Designing a minibinder for a BRCT domain of TopBP1

The surface this binder covers is a helix and its neighboring loops on a BRCT domain of DNA topoisomerase 2-binding protein 1-A from Xenopus laevis. Leucine and valine side chains lie at its center, with charged residues around the edge. All structures and outcomes here come from computer prediction, and none is measured in an experiment.

Target sequence: VYNMAMADVTISCTSLDKETREDVHHYVQIMGGCVYRDLNVSVTHLIAGEVGSKKYLVAASLEKPILLPSWVKELWEKSNQRIIRYSDV

Starting binder, 65 residues: SPEEEELEEELIKIVKRLAKAFKKDSKELEKPAREFLAEFRGSGLTSKEIKFKIAMALAELLEDD

Here is the predicted structure of the unmutated complex.
């Protein structure tokens, strides 16, 4: 993994269609993070498309960060642009 | 013990947030929360695991309203 932007990040997703969820999983993993299908104690961030699911409400009660899928894509674009531009390999 | 008191204080906050999220009175969750705490405290779980399990158990209870 050459991009460690999410090295300490473990996510679960809620309220996302299959394509969006798979994209989020992909970008989190390529940035050094972990993904779980279910919300568990190791999850650091919840990625949610809408408010109100059980995962959403539990994460909110535990003060876990809850973010839109766009957060993941925007971080990838920033970190990937730097890597591509300078090609430090 | 101070560790038990701290866990209980944190659980009060979690219960309040969860009740607000489900649009319920946190008073309705006090007894179930204490019962789950008593159940999980003797299980060798960390405080982080106990907080998570209680939040999940209460959320499951609230889904049936």
């Amino acid at each position: 993994v050459y991009n460690m932007a999410m090295a300490d990040v473990t996510i679960s997703c809620t309220s996302l269609d299959k394509e969006t969820r798979e994209d989020v999983h992909h970008y989190v993993q390529i940035m050094g993070g972990c993904v779980y299908r279910d919300l568990n104690v190791s999850v650091t961030h919840l990625i949610a498309g809408e408010v109100g699911s059980k995962k959403y409400l539990v994460a909110a009660s535990l003060e876990k960060p809850i973010l839109l899928p766009s957060w993941v894509k925007e971080l990838w674009e920033k970190s990937n642009q730097r890597i591509i531009r300078y090609s430090d390999v | 013990s101070p560790e038990e008191e701290e866990l209980e204080e944190e659980l009060i906050k979690i219960v309040k947030r969860l009740a607000k999220a489900f649009k319920k009175d946190s008073k309705e969750l006090e007894k179930p929360a204490r019962e789950f705490l008593a159940e999980f405290r003797g299980s060798g779980l960390t405080s982080k695991e106990i907080k998570f399990k209680i939040a999940m158990a209460l959320a499951e209870l609230l889904e049936d309203d």

The binder meets the target with its first helix (positions 14 to 22) and its third (positions 48 to 63). Each variant is made from the best design so far, called the baseline, and compared with it. Edits are always in the binder.

1. What follows from changing alanine 21 to isoleucine and methionine 56 to tyrosine? The calculation strongly disfavors the pair. Ile21 touches the target's Leu57 as alanine does. Tyr56 keeps methionine's contact with target Val58 and also reaches Leu39 and Lys54, but the binder's Ala59 loses touch with that lysine. Either larger side chain may crowd the interface, and the starting design remains the baseline.

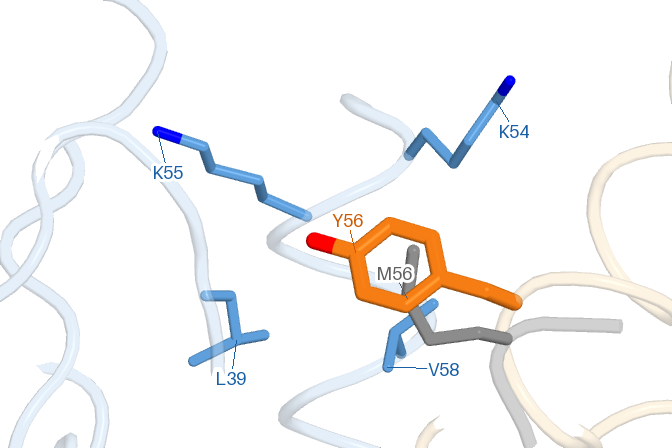
Methionine 56 to tyrosine near target Leu39, Lys54 and Val58, with the old side chain gray, the new one orange and target residues blue. In every panel, a dashed line is a polar contact in that particular model; a bond that most other predictions lack is treated as absent in the text.

2. How does the binder fare with alanine 21 to serine and phenylalanine 52 to leucine? The predicted effect is positive, and both edits enter the baseline. Ser21 still rests against target Leu57, while Leu52 takes over phenylalanine's contacts with Leu39, Asn40, Val41 and Leu62. The binder's Lys48 gains a hydrogen bond to the backbone of target Val41. A smaller hydrophobic residue at 52 may let the third helix settle better, though serine could also contribute.

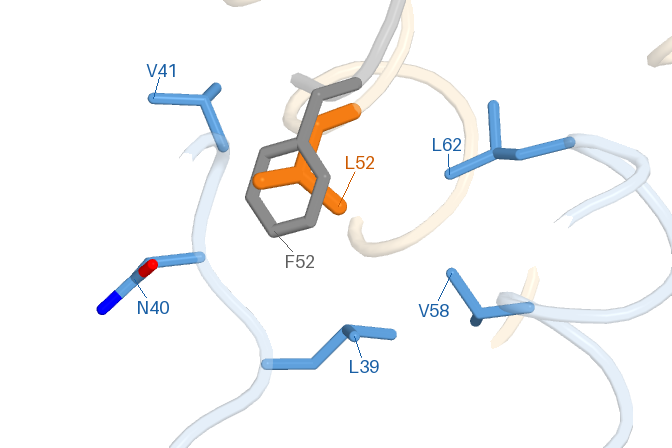
Phenylalanine 52 to leucine among target Leu39, Asn40, Val41 and Leu62.

3. What about leucine 18 to serine, glutamate 49 to methionine and methionine 56 to phenylalanine? Together they are predicted to be very damaging. The binder docks differently, with Ser18 hydrogen-bonding to the target's Tyr56 where leucine lay against Ser61. Positions 49 and 56 no longer hold steady contacts, having left target Val41 and Val58. Removing a hydrophobic side chain from the first helix may contribute to the shift.

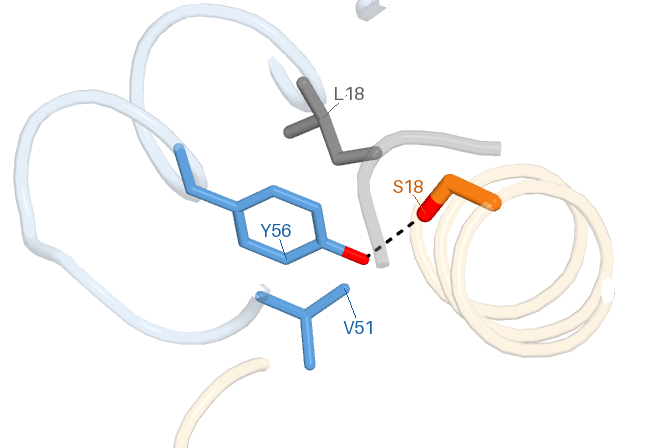
Leucine 18 to serine near target Val51 and Tyr56, with the old binder laid onto the new pose.

4. Does anything change with phenylalanine 22 to leucine and glutamate 63 to alanine? These edits are predicted to be tolerated, with no clear gain, so neither is kept. Leu22 preserves the contact with target Leu57, which the binder's Leu18 now touches and Ser21 does not. Ala63 gives up the salt bridge to target Lys54. That bridge appears dispensable, perhaps because the binder's Glu60 also pairs with the lysine.

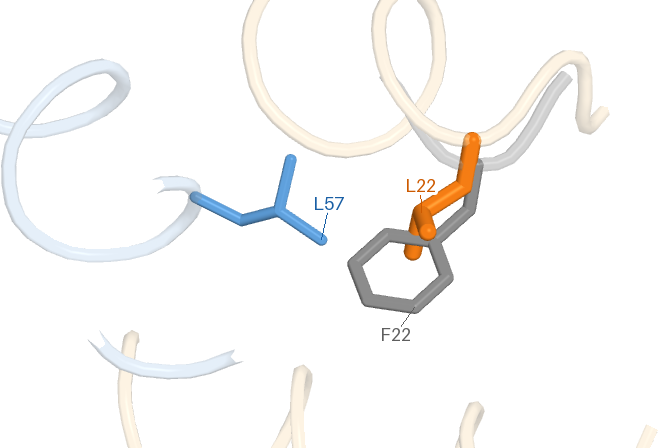
Phenylalanine 22 to leucine beside target Leu57.

5. What is the effect of arginine 17 to aspartate with alanine 59 to glutamine? The variant is heavily disfavored, and the model cannot place it reliably. In the baseline, Arg17 hydrogen-bonds to the backbone of target Ser61 and forms a salt bridge with target Glu63, so aspartate would bring like charges together. Glutamine also puts a longer, polar side chain where Ala59 meets target Lys54.

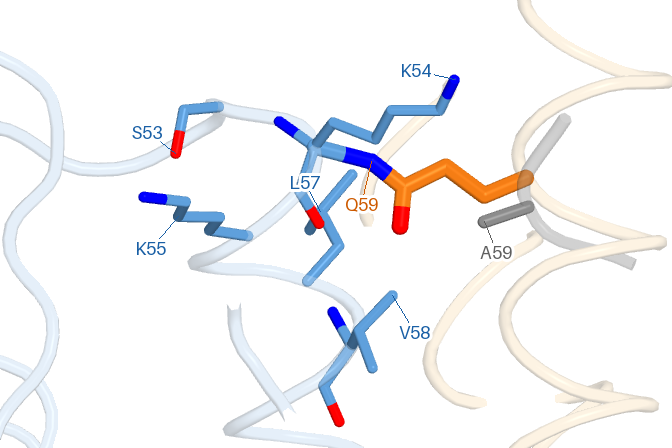
Alanine 59 to glutamine near target Lys54, Leu57 and Val58.

6. How do isoleucine 14 to methionine, glutamate 49 to aspartate and alanine 55 to arginine work out? Their predicted effect is strongly negative, and the docking becomes uncertain. Baseline Ile14 and Ala55 both lie against target Leu62, and Glu49 touches Val41. A long, charged arginine seems poorly suited to alanine's place beside a leucine, although the other edits may share the blame.

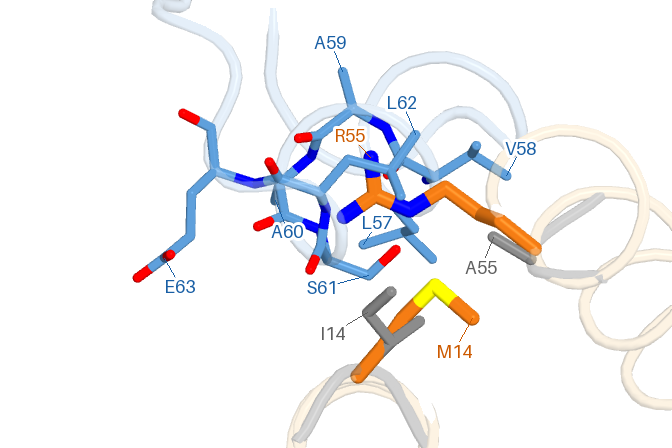
Alanine 55 to arginine and isoleucine 14 to methionine near target Val58, Ser61 and Leu62, with the variant laid onto the earlier design's pose.

7. What happens with arginine 17 to glutamate, leucine 18 to isoleucine and lysine 48 to isoleucine? The set is predicted to destabilize the complex greatly, leaving no dependable arrangement. An acidic residue again replaces the partner of target Glu63. Isoleucine alters the shape offered to target Ser61 at position 18, and at 48 its side chain cannot hydrogen-bond to Val41. Charge reversal is a plausible cause, but it is not tested alone.

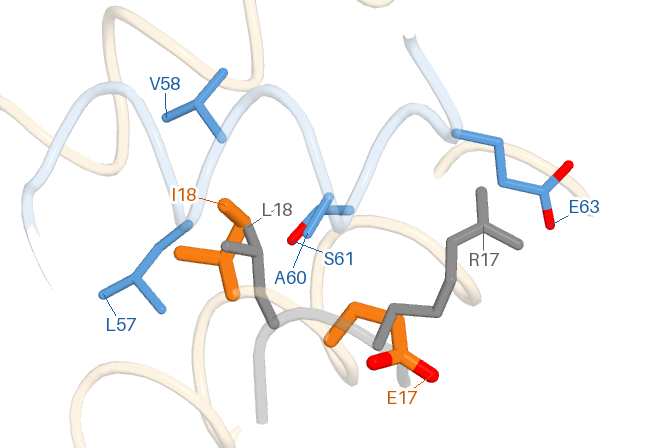
Arginine 17 to glutamate and leucine 18 to isoleucine near target Leu57, Ser61 and Glu63.

8. Where do lysine 48 to valine and methionine 56 to phenylalanine leave the design? The predicted effect is about neutral, and the baseline stands. Val48 touches target Val41 without the hydrogen bond, but also removes a positive charge near target Lys64. Phe56 extends from target Val58 to Leu39 and Lys54, while the binder's Leu52 loses Leu62. Gains and losses may cancel. Since a ring can fit at 56, ring size alone is unlikely to explain variants 1 and 3.

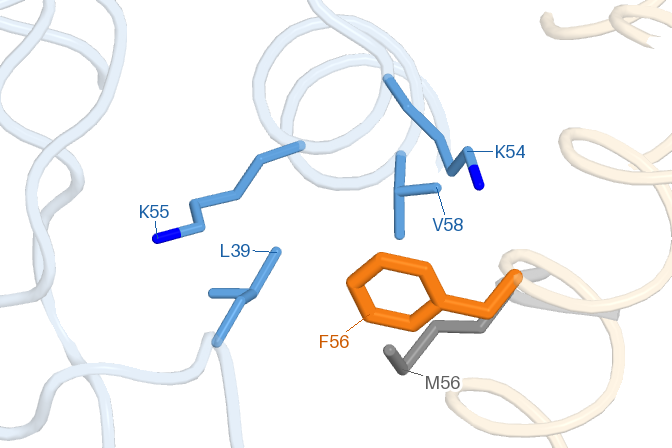
Methionine 56 to phenylalanine near target Leu39, Lys54 and Val58.

9. What comes of phenylalanine 22 to tryptophan, lysine 51 to leucine and glutamate 63 to threonine? The calculation disfavors them by a wide margin. Trp22 stays on target Leu57, Leu51 loses lysine's faint contact with Leu62, and Thr63 touches Lys54 without a salt bridge. The binder's Lys48 also loses its hydrogen bond. Variant 4 manages without the bridge, so suspicion falls more on tryptophan's bulk or the edit at 51.

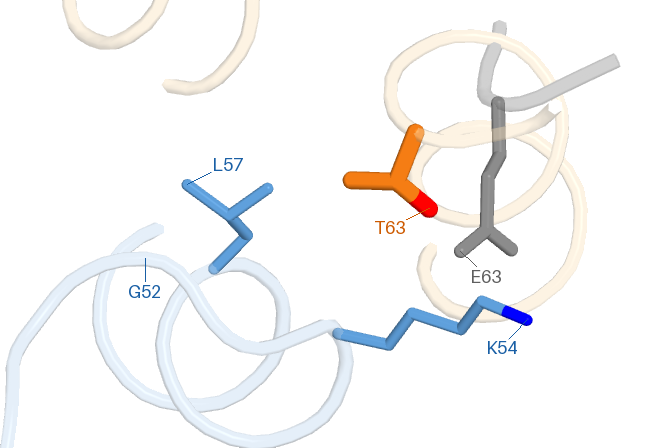
Glutamate 63 to threonine near target Gly52, Lys54 and Leu57.

10. How does the model judge leucine 18 to phenylalanine, serine 21 to alanine and leucine 52 to methionine? They are predicted to be highly damaging, and no trustworthy complex emerges. Ala21 merely restores the starting residue beside target Leu57. The likelier causes are a bulky ring where Leu18 meets target Ser61, or a flexible chain where Leu52 fits between Leu39, Val41 and Leu62.

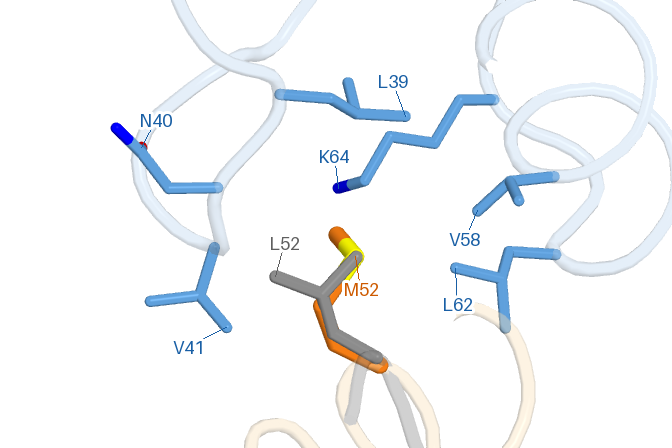
Leucine 52 to methionine among target Leu39, Asn40, Val41 and Leu62.

11. What results from leucine 52 to glycine and glutamate 63 to serine? The predicted effect is large and negative, with the binder's position left unresolved. Glycine removes the side chain that covers target Leu39, Val41 and Leu62, and it tends to weaken helices. Serine cannot form the salt bridge to target Lys54, but neither can the tolerated alanine, so position 52 is the likelier cause.

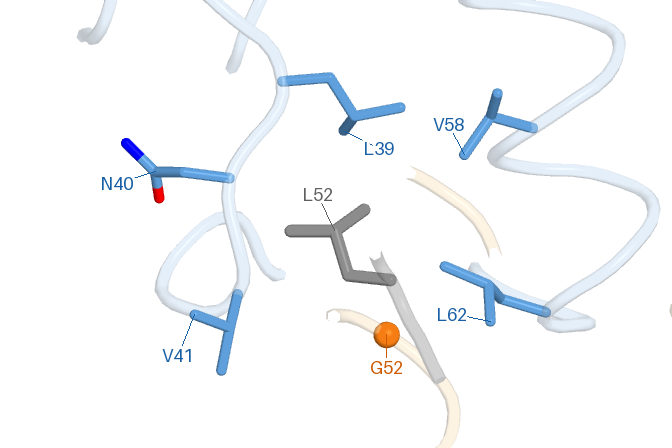
Leucine 52 to glycine among target Leu39, Asn40, Val41 and Leu62.

12. What do lysine 48 to leucine and leucine 52 to tyrosine do? The pair is predicted to destabilize the complex substantially. Leu48 touches target Val41 but lacks lysine's hydrogen bond, much like the tolerated Val48. Tyr52 keeps all of leucine's partners and adds a hydrogen bond to target Lys64. These contacts do not explain the loss, though fitting a large ring and its hydroxyl here may carry a cost.

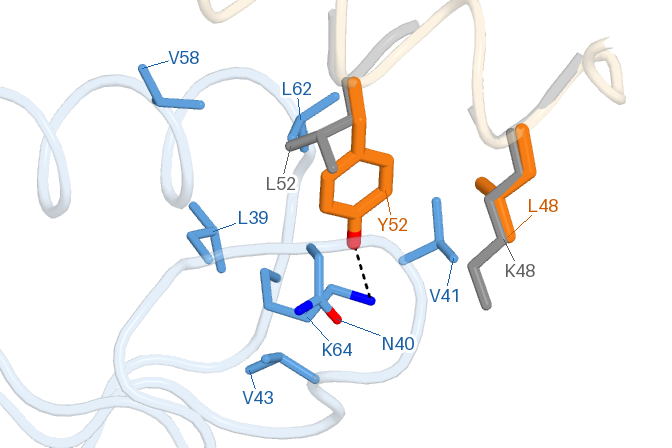
Leucine 52 to tyrosine and lysine 48 to leucine near target Leu39, Val41, Leu62 and Lys64.

13. How does the design respond to leucine 18 to asparagine, serine 21 to arginine and glutamate 63 to tyrosine? This variant is strongly disfavored by the calculation. Asn18 only grazes target Leu57 and Ser61, Arg21 lies on Leu57, and Tyr63 trades the salt bridge for packing against Ser53 and Lys54. The binder's Leu52 loses target Leu39 and Leu62, and Ala59 loses Lys54, suggesting that the edits loosen the center of the interface.

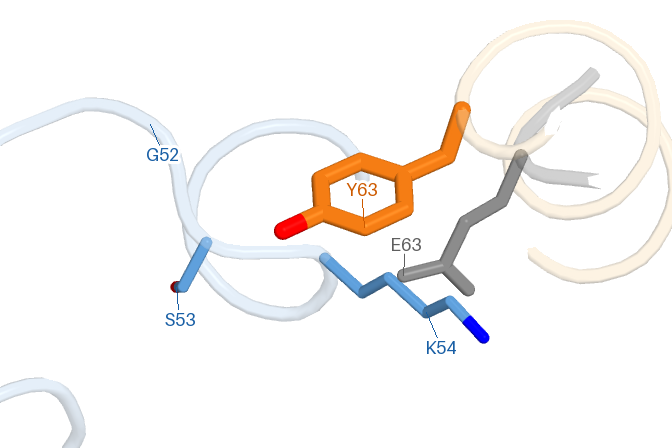
Glutamate 63 to tyrosine beside target Gly52, Ser53 and Lys54.

14. What is predicted for arginine 17 to lysine, lysine 48 to tyrosine and leucine 52 to methionine? The combination is expected to be severely damaging, and the model finds no convincing placement. Lysine keeps the positive charge but lacks the branched tip that arginine offers target Ser61 and Glu63. Tyr48 adds bulk where lysine meets target Val41. Met52 also occurs in variant 10, which makes it suspect without isolating it.

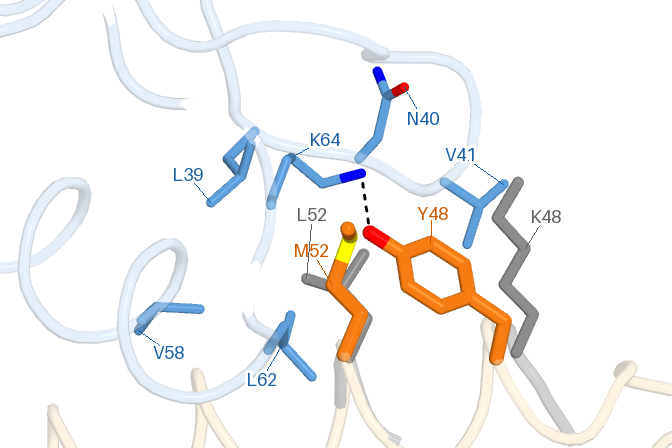
Leucine 52 to methionine and lysine 48 to tyrosine near target Leu39, Val41, Leu62 and Lys64.

15. What is the outcome of serine 21 to aspartate, phenylalanine 22 to glutamate and leucine 52 to asparagine? The predicted effect is sharply negative, and the binding geometry is uncertain. Both baseline residues that rest on target Leu57 become acidic, and the leucine facing Leu39, Val41 and Leu62 becomes polar. Such groups would give up water for little return against hydrophobic side chains, which probably accounts for the result.

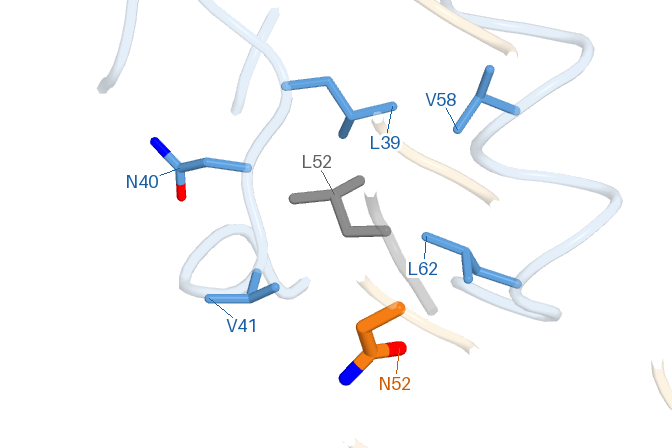
Leucine 52 to asparagine among target Leu39, Asn40, Val41 and Leu62.

16. How do arginine 17 to asparagine and glutamate 60 to aspartate compare with the baseline? They are disfavored, though less heavily than the other variants edited at 17. Asn17 keeps the hydrogen bond to the backbone of target Ser61 but loses the salt bridge to Glu63, and the binder's Leu52 slips off Leu62. Asp60 still pairs with target Lys54, so the missing arginine is the likelier cause.

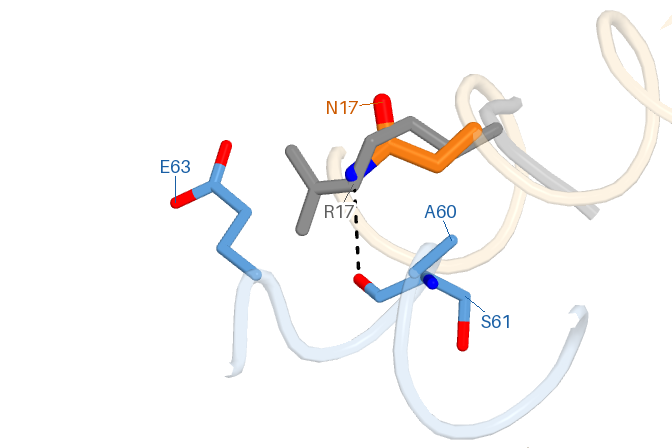
Arginine 17 to asparagine near target Ala60, Ser61 and Glu63.

17. What happens with isoleucine 12 to lysine, lysine 53 to threonine and alanine 59 to valine? The set is predicted to be advantageous and becomes the baseline. Positions 12 and 53 make no steady target contact before or after. Val59 keeps alanine's contact with target Lys54 and adds Val58. The binder's Glu63 now packs against that lysine, while Ser21 leaves Leu57. Valine may fill a small hydrophobic gap, but the other edits could help through the binder's own fold.

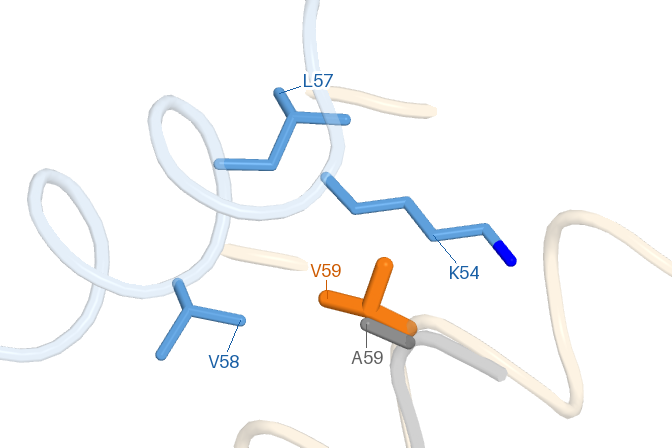
Alanine 59 to valine near target Lys54, Leu57 and Val58.

The best design overall is variant 17, which carries both edits from variant 2 along with its own. The calculation strongly favors it over the start and models its interface with confidence.

Final sequence: SPEEEELEEELKKIVKRLAKSFKKDSKELEKPAREFLAEFRGSGLTSKEIKLTIAMALVELLEDD

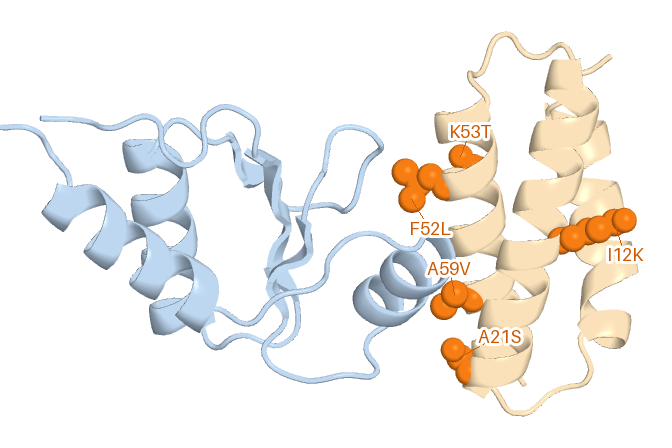
The final complex, with the target pale blue, the binder pale orange and side chains that differ from the start as orange spheres.

What does this target want from a binder? Because every variant combines edits, the preferences at single positions are inferences. The predictions favor hydrophobic side chains of moderate size at the center: binder Leu52 against target Leu39, Val41 and Leu62, and Val59 against Lys54 and Val58. Around them, the best design keeps Ile14 and Ala55 on target Leu62, Leu18 on Ser61, Phe22 on Leu57 and Met56 on Val58. Leucine at 22 and phenylalanine at 56 also appear acceptable.

At the edge, the predictions favor binder Arg17, which engages both the backbone of target Ser61 and the charge of Glu63. Binder Glu60 supplies an acidic partner for target Lys54, while the binder's Glu63 and Lys48 seem more replaceable.

The predictions weigh against variants that replace Arg17 or Leu18, put glycine, methionine, asparagine or tyrosine at 52, or bring large or charged residues to 21 and 55. Above all, they favor a close fit over the target's leucines and valines, and extra bulk or a new hydrogen bond is no substitute for it.